# A minibinder for a phenylacetic acid degradation protein

The target is a phenylacetic acid degradation protein from Paracoccus, possibly just one domain of it. The site spans a strand near its N-terminus and a helical surface, which the 64-residue binder meets with its own N-terminal loop and helices 1 and 3.

Target: MGIRILHADRDAVAATMPAVEGLSNRNGVLHGGAIMGLADHVGGTAATINLGPGQATTTLESKTNFLRPIRIGDTAHARCVALHRGRTAMIWQTTITRDDGKVAAIVTQTQMILEWRDGG

Starting binder: SFPELTPEEQFVVDLFSDFLAYGKLIDKEEFEKLKKIFKKNKDPSIQTMIRILAKKSGYDLDEN

The two are predicted to dock like this:
Amino acid sequence: MGIRILHADRDAVAATMPAVEGLSNRNGVLHGGAIMGLADHVGGTAATINLGPGQATTTLESKTNFLRPIRIGDTAHARCVALHRGRTAMIWQTTITRDDGKVAAIVTQTQMILEWRDGG
Amino acid sequence: SFPELTPEEQFVVDLFSDFLAYGKLIDKEEFEKLKKIFKKNKDPSIQTMIRILAKKSGYDLDEN
Repeated sequence: MGIRILHADRDAVAATMPAVEGLSNRNGVLHGGAIMGLADHVGGTAATINLGPGQATTTLESKTNFLRPIRIGDTAHARCVALHRGRTAMIWQTTITRDDGKVAAIVTQTQMILEWRDGG
Repeated sequence: SFPELTPEEQFVVDLFSDFLAYGKLIDKEEFEKLKKIFKKNKDPSIQTMIRILAKKSGYDLDEN
């Protein structure tokens, strides 16, 4: 999908995804599934960076609001930040903008924190 | 806005991204590069990504 991470730390992940023809719906617009895939990748990256020893994460819920189209030839710019970091769950919000700076989608994800013991 | 990643930091982040997306593990050559970066780049997030990559790929960062 051509996702490039431009920044990654415990607090935020930023990435780009070029809107190429292979990711288009039939209307020349970046497919909603690709937008959700971009958000899943940056949210999963942010969540994983925040895991402690013996922890894993999985997505419990992901909600996407599609607000504006991203046309083929543009670039989707994702910025993911924490809304909540708790002991058993984290909430990450990804804002996806177009090259013109306008918001195309907002994704909010709940990531469960699971204890995984490898036998110590 | 975020500061740009250095080329070494971008190398770490690209490997981490491939691991999360595709389960791609690092090889010995990549591990030796990551170990050098680990010794000189003390950013906690870079350190964490290198630790995860090494552990998942079966390498030991503390081994000489």

Every structure and binding effect here is computed, not measured. Each trial mutates the binder and compares the result with the running best.

## Helix 1 and the N-terminal loop

In trial 1, D14E seems very unfavorable to predicted binding. The binder's D14 forms a salt bridge with target R4. Glutamate keeps the charge and adds just one carbon, yet the complex has no reliable pose. The contacts don't explain so large a drop.

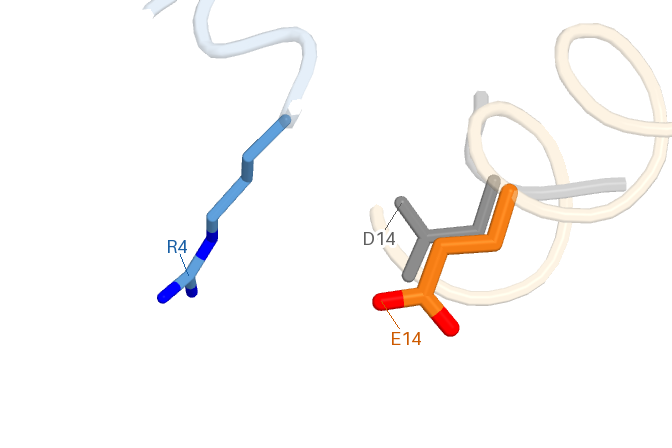
D14E beside target R4, with the old side chain gray, the new one orange and target residues blue. The close-ups each come from a single predicted structure, whose polar contacts are dashed; the text goes by what most predictions agree on, which may be fewer bonds.

Trial 2, F2M/S17E/L20K/M49R, sends predicted binding sharply downward, with no dependable pose. Originally, binder F2 rests on target H7, A12, A14 and R79, while binder S17 touches target I5 and hydrogen-bonds to H41. Binder L20 and M49 lie against the target's helix. Putting charges at these last three positions may be costly.

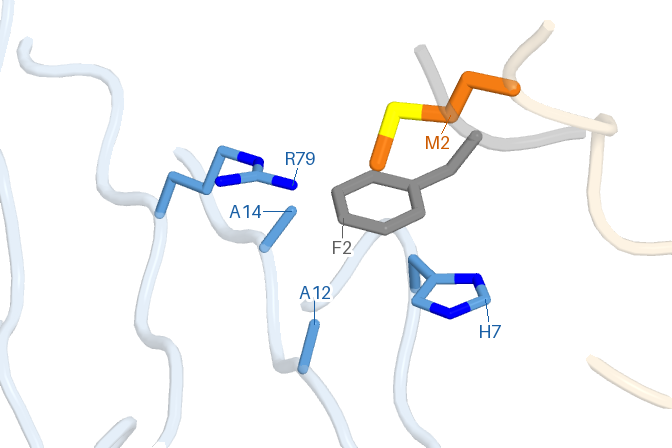
F2M, overlaid on the earlier pose, with target H7, A12, A14 and R79.

Trial 3, F2L/Q10R/D14E/S17N, is predicted to impair binding severely. The binder's Q10 had touched target R4 and hydrogen-bonded to the I5 backbone, but now no placement is convincing. Since D14E does this alone, we learn little about the other mutations.

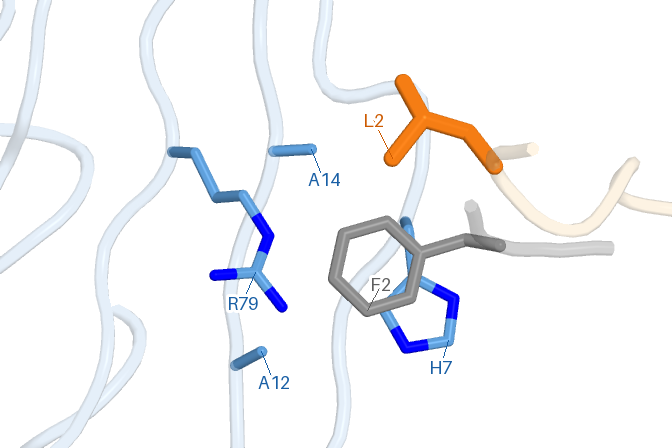
F2L, overlaid on the earlier pose, near target H7, A12, A14 and R79.

In trial 4, the S17T/A21R/I52M/K55A variant's predicted affinity sinks far below the running best, and its pose is uncertain. Binder A21 and I52 only grazed target H41 and T48, while binder K55 paired with target D118. Crowding near target H41 is one possible cause.

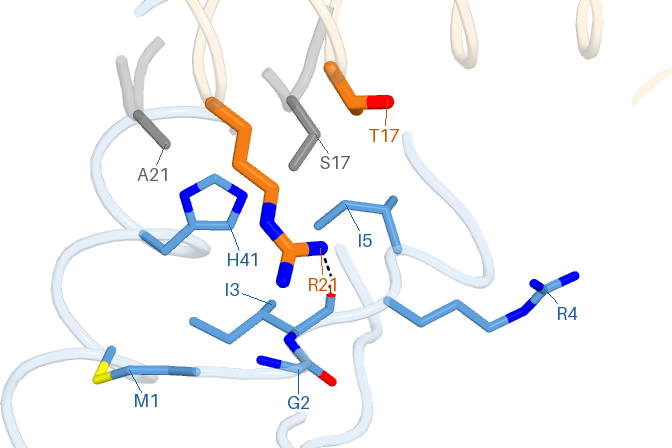
S17T and A21R with target M1, G2, I3, R4, I5 and H41.

With trial 5's F2K/Q10N/F16P/K55H, binding is expected to be badly compromised. Binder F16 had covered target T45, T48 and I49. Proline removes that ring and tends to break helices, which could account for the lack of a clear pose.

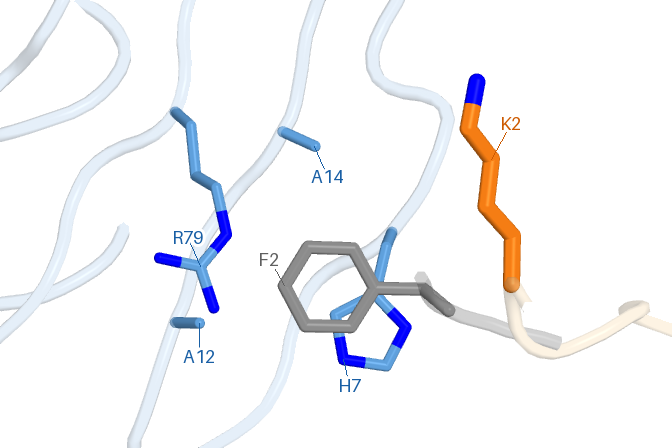
F2K, overlaid on the earlier pose, with target H7, A12, A14 and R79.

## Position 20 and the target's helix

Trial 6, L20H, appears strongly unfavorable to modelled binding. The binder's leucine lay against target T45 and T48, whereas histidine yields no trustworthy pose. A rigid, polar ring may fit this surface poorly.

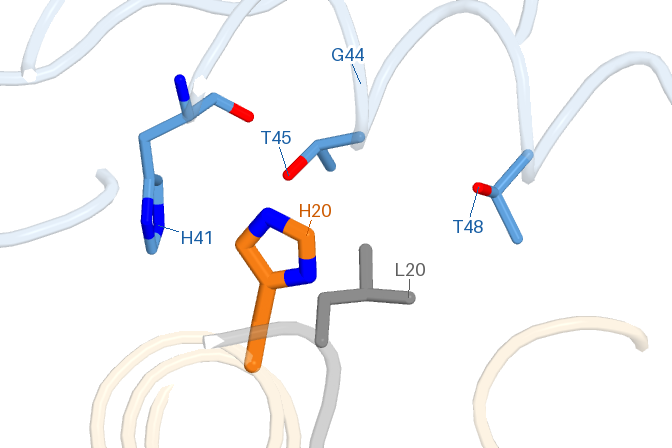
L20H facing target H41, G44, T45 and T48.

For trial 7, L20M, predicted binding moves upward. Methionine keeps the contacts with target T45 and T48 and also reaches G44. Glycine has no side chain, so it plausibly leaves a hollow that a slender, flexible chain can enter. L20M joins the running best.

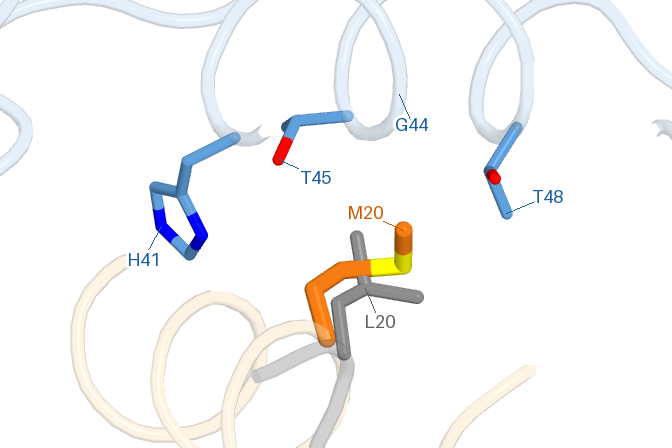
L20M facing target H41, G44, T45 and T48.

## Across helices 1 and 3

Trial 8, D14E/S45H, greatly weakens computed binding and leaves the pose unresolved. Binder S45 had touched target D9 and hydrogen-bonded to the target's R10 backbone. Histidine is much bulkier, but D14E again obscures its effect.

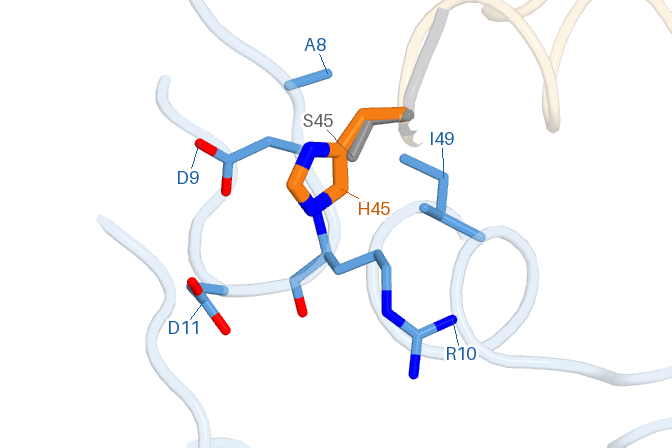
S45H, overlaid on the earlier pose, with target A8, D9, R10, D11 and I49.

In trial 9, the F16V/A21L variant's predicted affinity falls below the running best. Binder L21 now sits against target I3 and H41, but valine barely reaches T45 where phenylalanine covered T45, T48 and I49. Binder M20 also loses target T45. The new packing apparently cannot offset these losses.

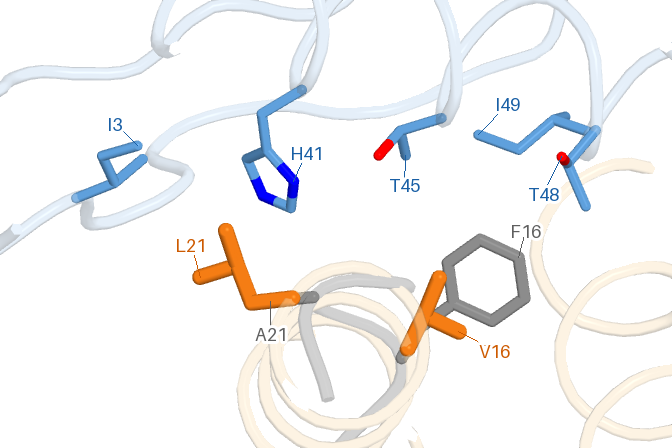
F16V and A21L with target I3, H41, T45, T48 and I49.

If trial 10's L5S/D14L/M20Y/A21T were made, binding would be expected to suffer heavily. No reliable pose remains. The set replaces the binder leucine touching target L6, removes the charge pairing with target R4, and puts a ring where methionine approached target G44. Any of these could matter.

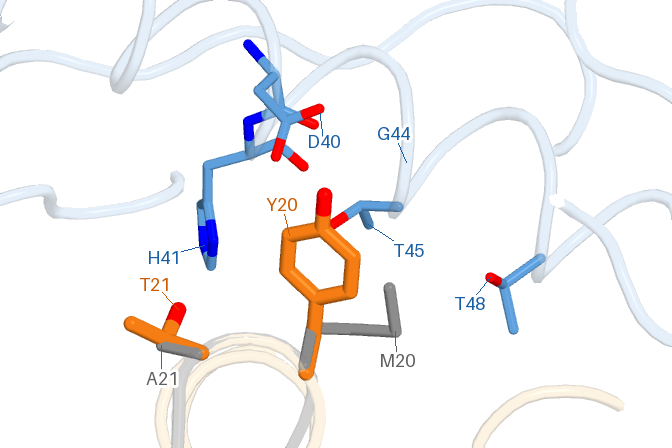
M20Y and A21T, overlaid on the earlier pose, with target D40, H41, G44, T45 and T48.

In trial 11, F2N/S17L/T48I/K55L looks highly unfavorable to predicted binding, with no settled pose. In the running best, binder T48 touches target I49, and binder K55 has no steady partner. Losing the binder's F2 ring or its S17 hydrogen bond is a plausible cause, though neither is isolated.

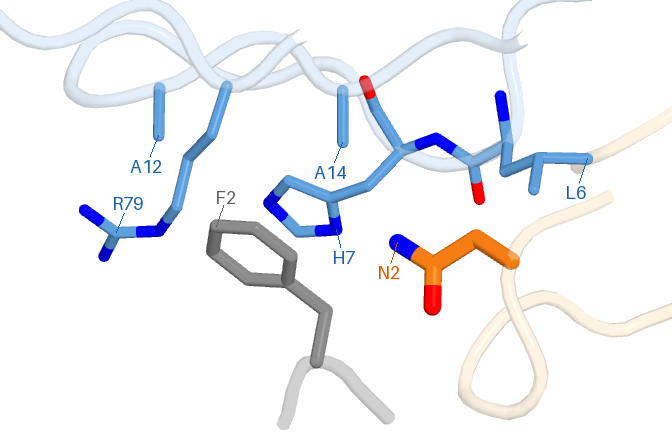
F2N, overlaid on the earlier pose, with target L6, H7, A12, A14 and R79.

Trial 12, M49Y, takes predicted binding steeply downward. The binder's methionine nestles against target A8 and I49, while tyrosine gives no credible pose. This nonpolar spot may be too tight for a broad, stiff ring.

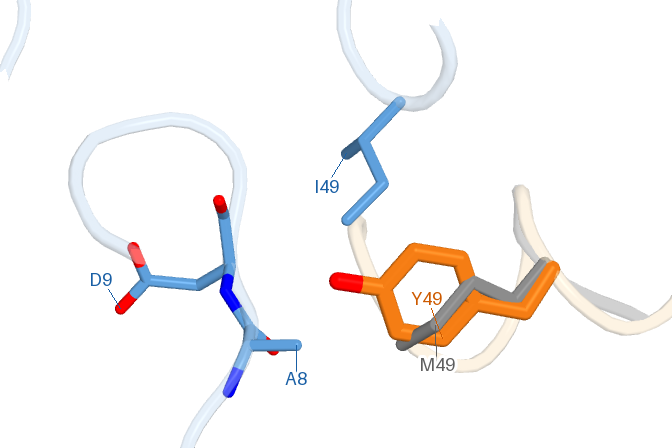
M49Y, overlaid on the earlier pose, with target A8, D9 and I49.

## The target's strand and its surroundings

Trial 13, L5F/Q10R/S45A/I52V, is predicted to improve binding. Binder F5 spreads across target I5, L6 and H7, where leucine held only L6. Binder R10 keeps glutamine's packing and backbone hydrogen bond, despite the like charge of target R4. Binder A45 trades serine's contacts for target I49, and binder V52 still just brushes target T48.

Meanwhile, the binder's D14 loses its salt bridge, its F2 loses target A12, and its F16 loses target I49. Broader strand coverage may outweigh this, but no single mutation can be credited. All four are carried forward.

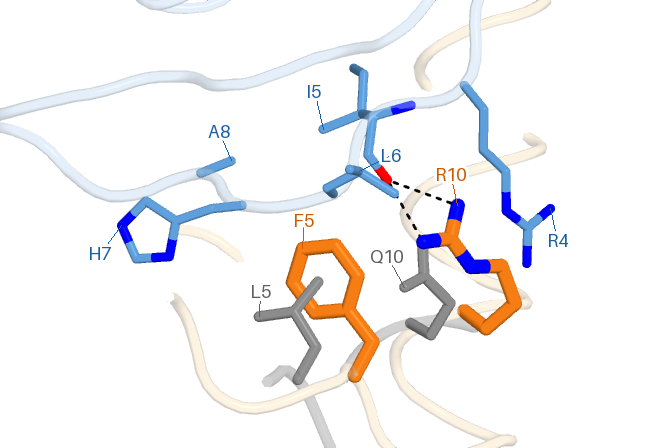
L5F and Q10R along target R4, I5, L6, H7 and A8.

In trial 14, the F2N/P3L/F16L/A21H variant's expected affinity drops far below the running best. Binder N2 only skims target H7 and R79 where phenylalanine lay on H7 and A14, and binder L16 barely meets target T45. Binder S17 also loses target I5. Binder L3 grazes target H7, while binder H21 and V52 gain target M1 and T48, but this seemingly cannot replace the lost rings.

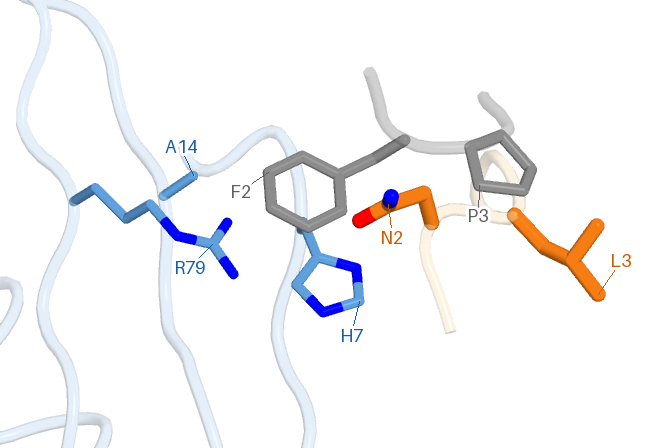
F2N and P3L near target H7, A14 and R79.

With trial 15's F2E/F16Y, modelled binding is about unchanged. Binder E2 gives up target A14 but hydrogen-bonds to H7 and forms a salt bridge with R79, although it sits near the like-charged D9. Binder Y16 swaps target T48 for I5 and hydrogen-bonds to T45. The binder's D14 salt bridge returns, and helix 3 gains some packing. Gains and costs may cancel, and the running best stands.

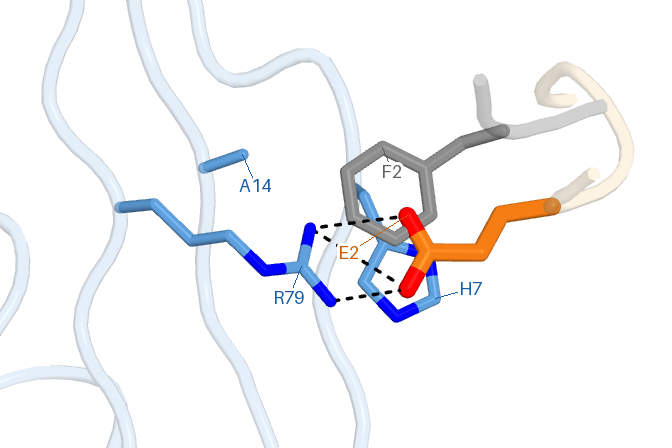
F2E with target H7, A14 and R79.

Trial 16, F16T/S17L, seems very unfavorable to computed binding, and no pose is dependable. Threonine likely cannot cover target T45 and T48 as phenylalanine does, and leucine's side chain cannot make serine's hydrogen bond to target H41.

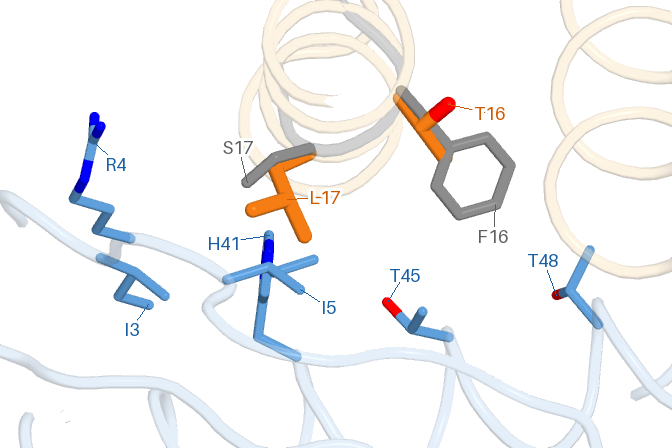
S17L and F16T, overlaid on the earlier pose, with target I3, R4, I5, H41, T45 and T48.

For trial 17, F2Y/T48Q, the predicted direction is upward. Binder Y2 keeps the ring against target H7 and A14 and adds a hydrogen bond to R79. Binder Q48 retains target I49 and hydrogen-bonds to the target's T48 backbone, while binder V52 settles onto that same threonine. Adding polar bonds while preserving packing may explain the gain. Both mutations are kept.

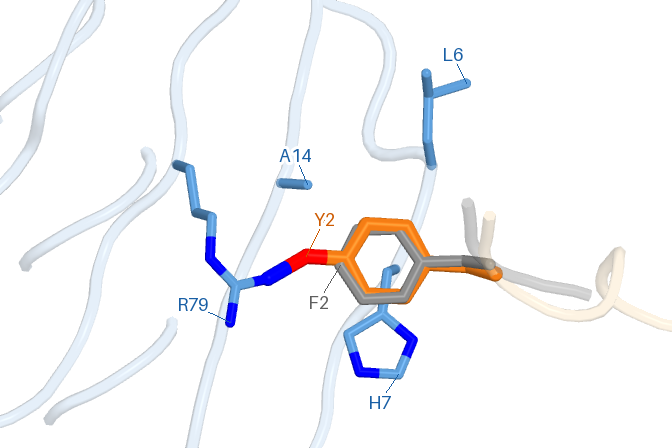
F2Y with target L6, H7, A14 and R79.

## What this target wants

The best design carries F2Y/L5F/Q10R/L20M/S45A/T48Q/I52V. It has a confidently modelled interface and is predicted to bind far better than the start.

Final binder: SYPEFTPEERFVVDLFSDFMAYGKLIDKEEFEKLKKIFKKNKDPAIQQMIRVLAKKSGYDLDEN

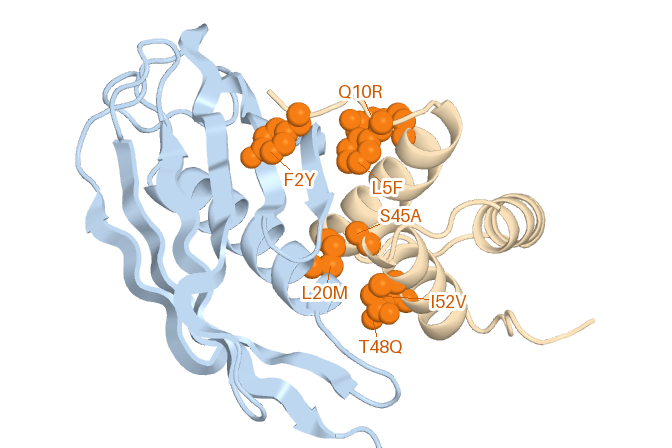
The final complex, with the target pale blue, the binder pale orange and side chains that differ from the start as orange spheres.

Along the target's strand, the predictions favor aromatic rings at binder positions 2 and 5, with position 2 able to hydrogen-bond to target R79. They also favor retaining binder V13 against target I5, and a residue at position 10 that bonds to the I5 backbone.

Against the target's helix, they favor a ring at binder position 16, serine at 17 for target H41, and flexible methionines at 20 and 49. Small side chains at 45 and 52 and glutamine at 48 complete that face, though their individual value is untested.

The clearest things to avoid are D14E, L20H and M49Y, each predicted to be very damaging alone. Every variant that removes the ring at binder position 16 or replaces binder S17 also fares worse, though always alongside other mutations.